# An antibody Fv against the competence protein ComEA

The starting design was an antibody Fv that sat across a helix of the competence protein ComEA from Pelagibaculum spongiae. All structures and effects described here came from computation, and none from experiment.

Target: MATAESSTKSTLAQTAVQAESVIDINQASAEQIADALKGVGLSKAQAIVAYREVHGPFVKAEELIKVKGIGQSTVAKNIQRIQINLQ

Starting design: VH: EVQLVQSGAEVKKPGESLKISCKGSGYTSIHDRIGWVRQMPGKGLEWMGVIHPNFGVTRYSPSFQGQVTISADKSISTAYLQWSSLKASDTAMYYCARVMNSSSPRSYLNGMDVWGKGTTVTVSS VL: QSVLTQPPSASGTPGQRVTISCSGSSSDLGRASFYWYQQLPGTAPKLFIYRNNKRASGVPDRFSGSKSGTSASLAISGLRSEDEADYYCAAALRLNGDTVFGTGTKVTVL

Numbering runs sequentially along each chain. Binder residues carry VH or VL, and all others belong to the target.

CDR-H2 lay along the helix, with VH F55 against Q46, A47 and A50, VH V57 against Y51 and V54, and VH R59 hydrogen bonded to H55. VH H31, VH R33, VH H52 and VH Y108 surrounded E53. At the target's C-terminal end, VL R31 and VL R94 hydrogen bonded to the backbone of Q87. Each design was compared with its parent, the best design up to that point.

## The helix end and the C-terminal tail

Following VH Y108->Q, the target was predicted to be bound worse than by the parent. The tyrosine had covered E53 and the loop residues G56 and P57. Glutamine kept E53 and hydrogen bonded to its backbone, but left the loop, while VH H52 and VH R59 lost their hydrogen bonds to the target. The new bond apparently could not replace the ring's broad surface.

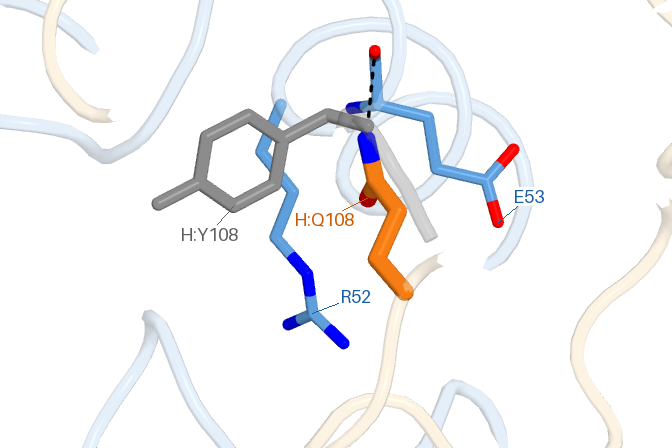
VH Y108->Q near R52 and E53, with the old side chain gray, the new one orange and target residues blue. These views use one predicted model apiece and draw its polar contacts as dashes; the text counts only contacts that most of the models share.

Against the parent, VH R59->N/VH S107->V/VL R94->Y was predicted to leave the Fv a far poorer binder. The original residues had contacted V54 and H55, grazed E53, and bonded to Q87, respectively. The variant had no reliable placement on the target, so no edit could be singled out.

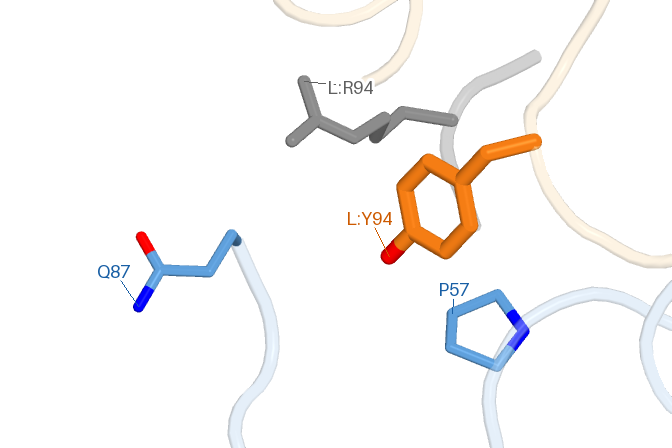
VL R94->Y beside P57 and Q87, laid onto the parent's pose.

VL R31->S had little effect on predicted binding. The short serine lost the arginine's hydrogen bond to the Q87 backbone, and VH I30 slipped off Q46. These contacts probably contributed little, as is common at an exposed edge where water competes. The parent was kept.

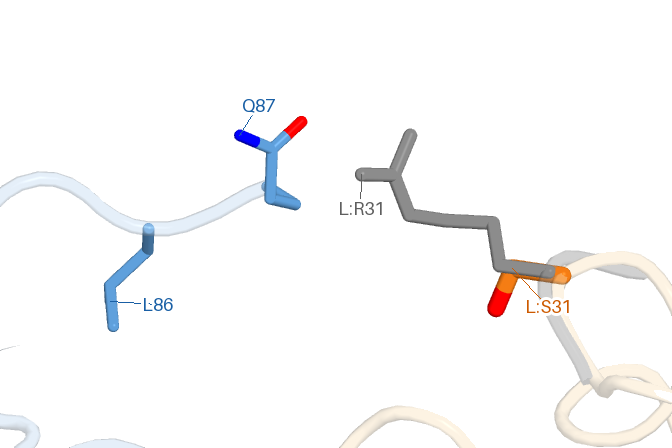
VL R31->S near L86 and Q87.

## The helix face and CDR-H3

With VH H31->R/VH V57->M in place, the model appeared to underperform the parent by a wide margin. Arginine lost the histidine's hydrogen bond to E53 and found no lasting partner, despite its favorable charge. Methionine added A47 and A50 to the valine's contacts, but VH H52 and VH R59 lost their hydrogen bonds and VH I30 left Q46. Either larger side chain may have disturbed the fit.

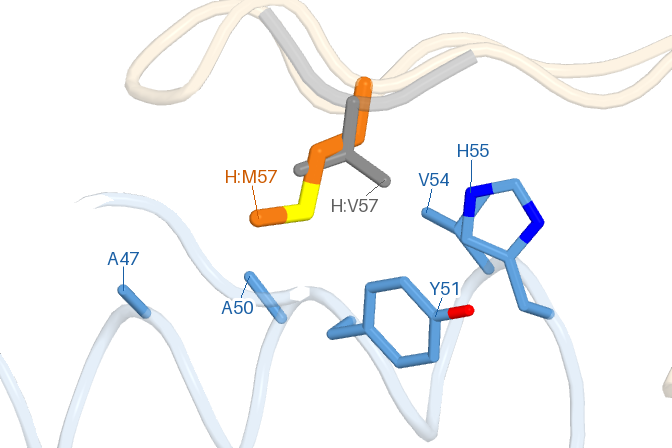
VH V57->M beside A47, A50, Y51, V54 and H55.

VH R106->H/VH S107->V was a large predicted loss for binding. The arginine had only brushed Q87 and the serine E53, yet the variant's pose was uncertain. Such faint contacts did not explain the result, although a change in CDR-H3 shape might.

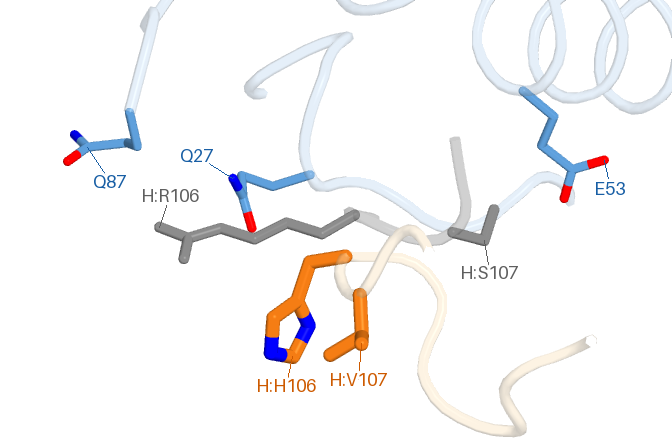
VH R106->H/VH S107->V with Q27, E53 and Q87, laid onto the parent's pose.

The Fv with VH P105->Y/VH Y108->D was expected to bind much less avidly than the parent. The proline had rested against Q27 and the tyrosine across E53, G56 and P57, and no dependable pose emerged without them. Removing proline may have loosened the loop, and aspartate may have repelled E53, but the two effects were not separated.

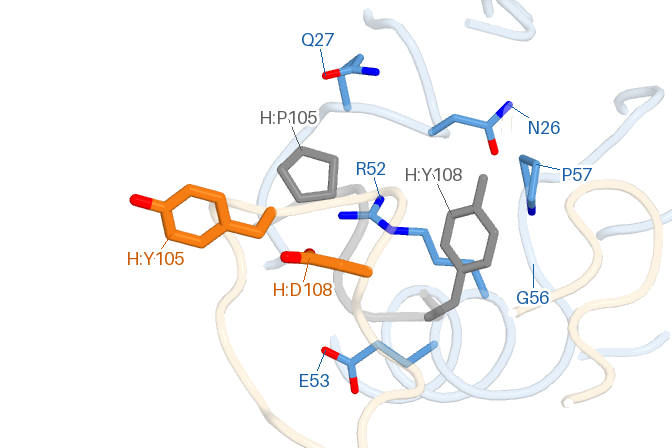
VH P105->Y/VH Y108->D near Q27, E53, G56 and P57, laid onto the parent's pose.

Following VH R33->K, the target was predicted to be bound far worse than by the parent. Arginine had hydrogen bonded to the E53 backbone while lying against E53 and V54. Lysine kept the charge, but the complex could no longer be modelled with confidence. This suggested a need for arginine's reach and flat, hydrogen-bonding guanidinium group.

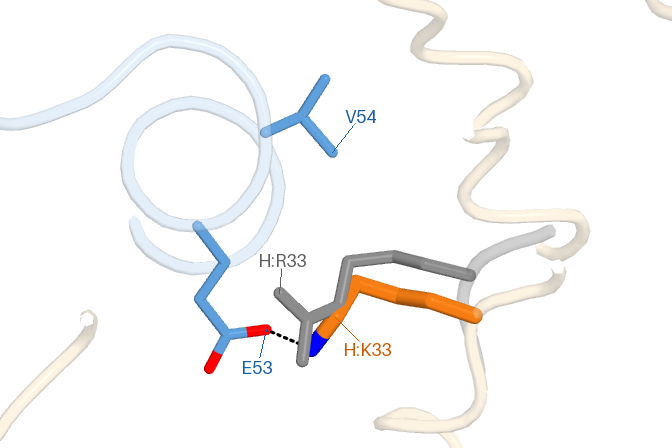
VH R33->K beside E53 and V54.

Against the parent, VH Y108->F was predicted to make a much poorer binder. Only the hydroxyl was removed, yet the pose became unreliable. That hydroxyl had shown no hydrogen bond to the target, so the contacts left the loss unexplained. Taken with the glutamine result, neither a ring alone nor a polar group alone seemed to replace tyrosine.

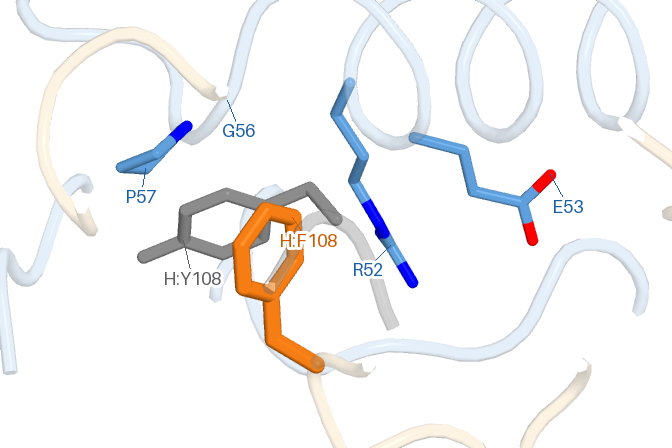
VH Y108->F near R52, E53, G56 and P57, laid onto the parent's pose.

## The tail pocket and the rim around V54

VH P53->V/VH R106->H/VL R94->Y improved predicted binding and became the parent. VL Y94 kept the hydrogen bond to the Q87 backbone and added packing against P57, L86 and Q87, a good match between an aromatic ring and a partly nonpolar patch. VH H106 only skimmed Q27 and Q87, VH position 53 stayed out of steady contact, and VH R59 lost touch with V54. The tyrosine was the most visible explanation, though it was not tested alone.

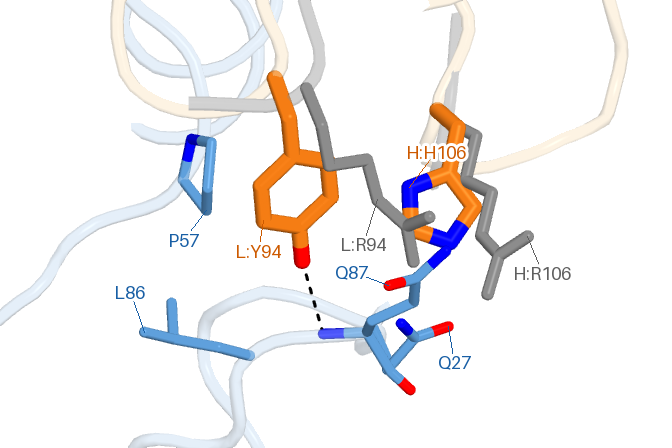
VL R94->Y/VH R106->H with Q27, P57, L86 and Q87.

With VH S107->V in place, the model appeared to underperform the new parent. Serine had been in slight contact with E53, whereas valine made no steady contact. A branched, nonpolar side chain probably suited this turn beside a glutamate poorly. It may also have contributed to the losses in both earlier combinations that contained it.

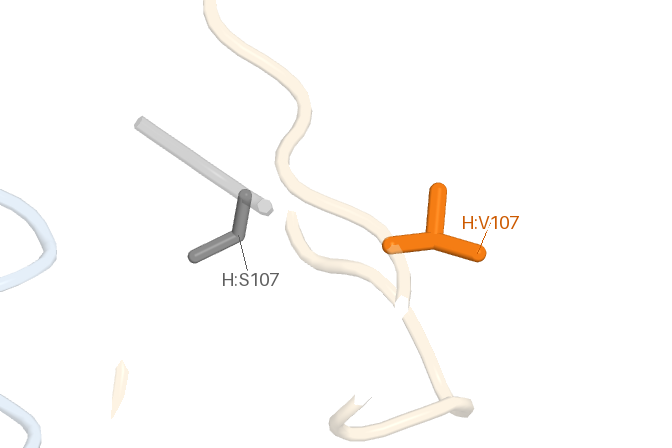
VH S107->V, with no target residue close enough to be drawn.

VH R59->N was a predicted gain for binding and was carried forward. Arginine had touched and hydrogen bonded to H55. Asparagine lay against both V54 and H55 and bonded to the V54 backbone instead, while VH H106 settled against Q27. A short amide seemed well suited to the exposed backbone at the helix end. The same edit had earlier been part of a losing combination, which showed how little a group result says about each member.

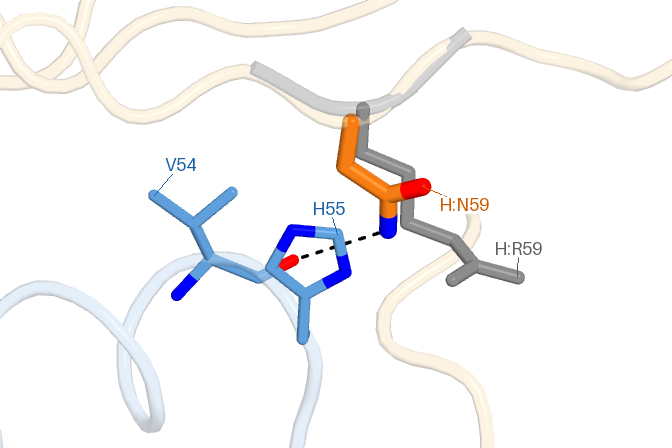
VH R59->N beside V54 and H55.

## E53 and the neighboring helix surface

The Fv with VH H31->N/VH S102->D was expected to bind more avidly than the parent, and it took over that role. Neither new residue held a steady target contact, and the histidine's hydrogen bond to E53 was gone. However, VH R33 formed a salt bridge with E53, and the backbones of VH H106 and VH S107 hydrogen bonded to it. The gain therefore looked indirect, perhaps a rearrangement of CDR-H3 around the glutamate, and neither edit could be credited alone. It came despite lost packing of VH I30 with Q46, VH H106 with Q27 and VH Y108 with P57.

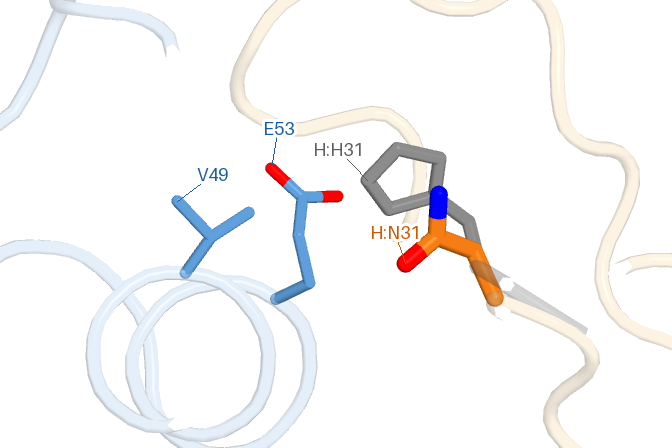
VH H31->N near V49 and E53.

Following VH F55->L, the target was predicted to be bound far worse than by the parent. Leucine kept Q46 and A50 but lost A47. VH Y108 regained P57, but the new CDR-H3 backbone bonds to E53 disappeared, as did a hydrogen bond from VH H106 to Q27. The small alanines leave a flat patch on the helix, and a ring probably covered it in a way that also steadied the rest of the interface.

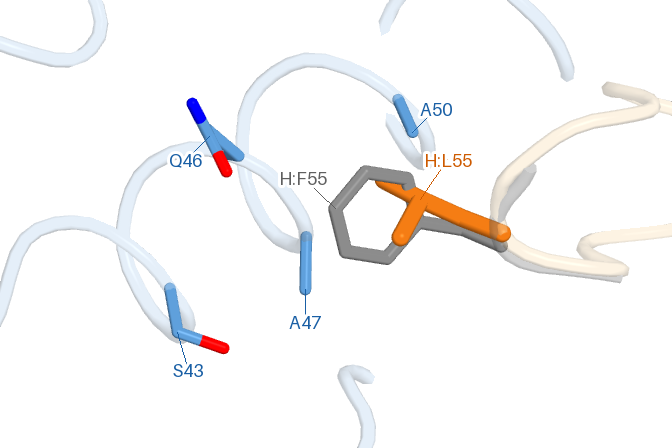
VH F55->L beside S43, Q46, A47 and A50.

## CDR-L3 and the loop after the helix

Against the parent, VH I30->L/VL Y94->L/VL L95->F was predicted to give a poorer binder. VH position 30 lost its marginal contact with Q46. VL L94 reached only P57, giving up L86 and Q87, including the hydrogen bond. VL F95 kept L86 and added V59, and VL G97 made a backbone bond with H55, but VH H106 and VH S107 lost hydrogen bonds as in the previous design. The added contacts apparently did not cover these losses.

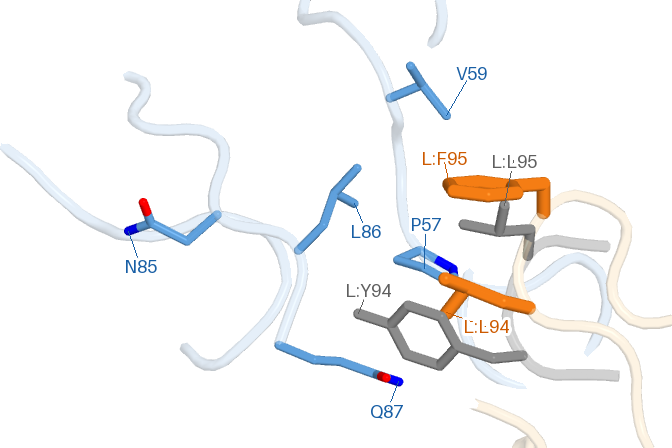
VL Y94->L/VL L95->F with P57, V59, N85, L86 and Q87.

VH S104->E/VH Y108->A/VL L95->E weakened predicted binding. VH E104 lost the serine's light touch on E53. VH A108 still met E53 but lacked the tyrosine's backbone bond to it and its contact with G56, and VH H106 also lost its bond to E53. VL E95 left L86 and only grazed H55. Lost nonpolar surface and extra negative charge near E53 were both plausible causes.

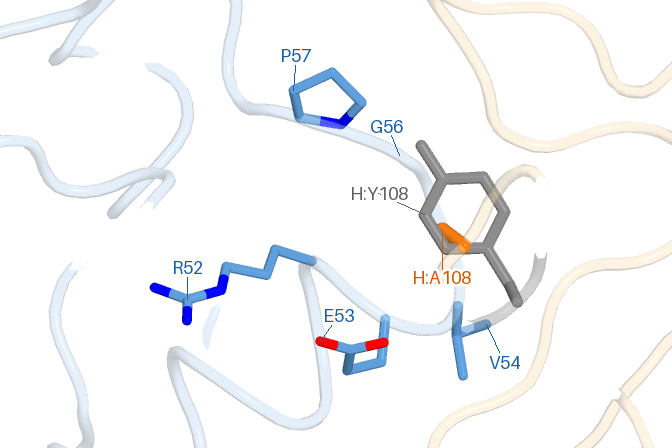
VH Y108->A near R52, E53, V54, G56 and P57.

With VH N59->F in place, the model appeared to fall far short of the parent. The ring touched H55 but lost V54, and it had no side-chain donor for the backbone hydrogen bond. VH H106 and VH S107 again lost their backbone bonds to E53. With asparagine ahead of both arginine and phenylalanine, this position seemed to favor a compact polar side chain.

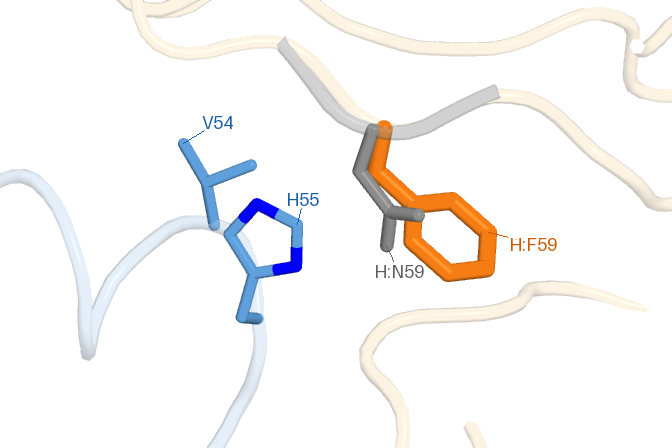
VH N59->F beside V54 and H55.

VH I30->T/VH S104->T/VL Y94->R was a predicted loss for binding. Neither threonine kept the faint contact of the residue it replaced, with Q46 and E53 respectively. VL R94 lay against L86 and Q87 but lacked the tyrosine's P57 contact and Q87 hydrogen bond. The VH R33 salt bridge and the VH H106 bonds to Q27 and E53 also went. This was consistent with a preference for tyrosine, without isolating it.

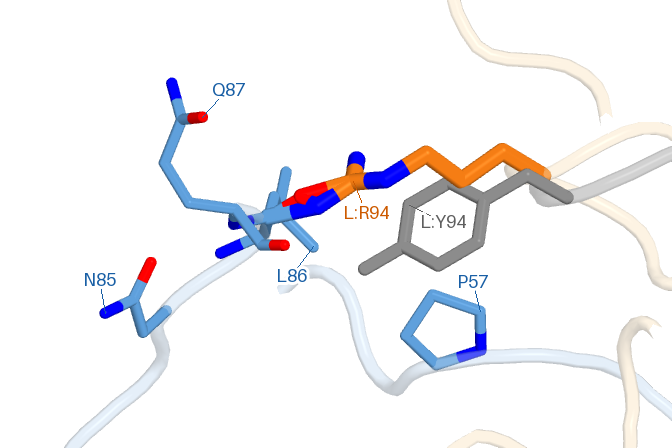
VL Y94->R with P57, N85, L86 and Q87.

## The complete interface

The best design carried VH H31->N/VH P53->V/VH R59->N/VH S102->D/VH R106->H/VL R94->Y. It had a confidently modelled interface and was predicted to bind far better than the start.

Final design: VH: EVQLVQSGAEVKKPGESLKISCKGSGYTSINDRIGWVRQMPGKGLEWMGVIHVNFGVTNYSPSFQGQVTISADKSISTAYLQWSSLKASDTAMYYCARVMNDSSPHSYLNGMDVWGKGTTVTVSS VL: QSVLTQPPSASGTPGQRVTISCSGSSSDLGRASFYWYQQLPGTAPKLFIYRNNKRASGVPDRFSGSKSGTSASLAISGLRSEDEADYYCAAALYLNGDTVFGTGTKVTVL

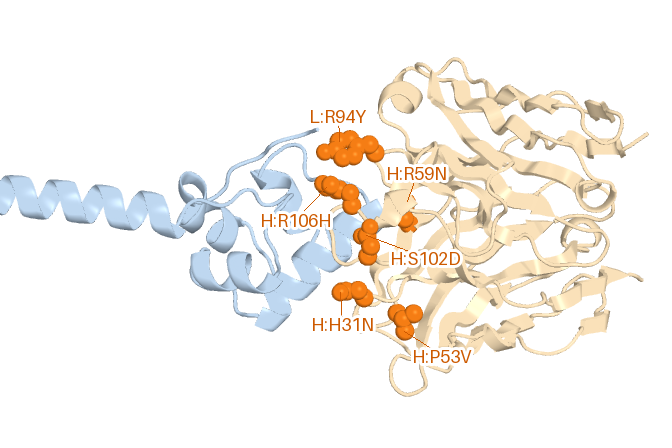
The whole final complex, with the target pale blue, the binder pale orange and the side chains that differ from the start as orange spheres.

The predictions favored an interface centered on E53, held by arginine at VH 33 and the CDR-H3 backbone, with serine at VH 107 and tyrosine at VH 108. Along the helix, they favored phenylalanine at VH 55 over A47 and A50, and a short amide at VH 59 for the V54 backbone. Valine at VH 57 covered Y51 and V54, histidine at VH 106 bonded to N26 and Q27, and tyrosine at VL 94 joined P57 to L86 and Q87, although these three were only tested alongside other edits. VL R31 appeared dispensable in the starting design.

The edits to avoid included seemingly conservative ones: lysine at VH 33, leucine at VH 55 and phenylalanine at VH 108. Glutamine at VH 108, valine at VH 107 and a bulky ring at VH 59 were also disfavored. Extra contacts at the edges did not pay in the models when the hydrogen bonds around E53 were lost.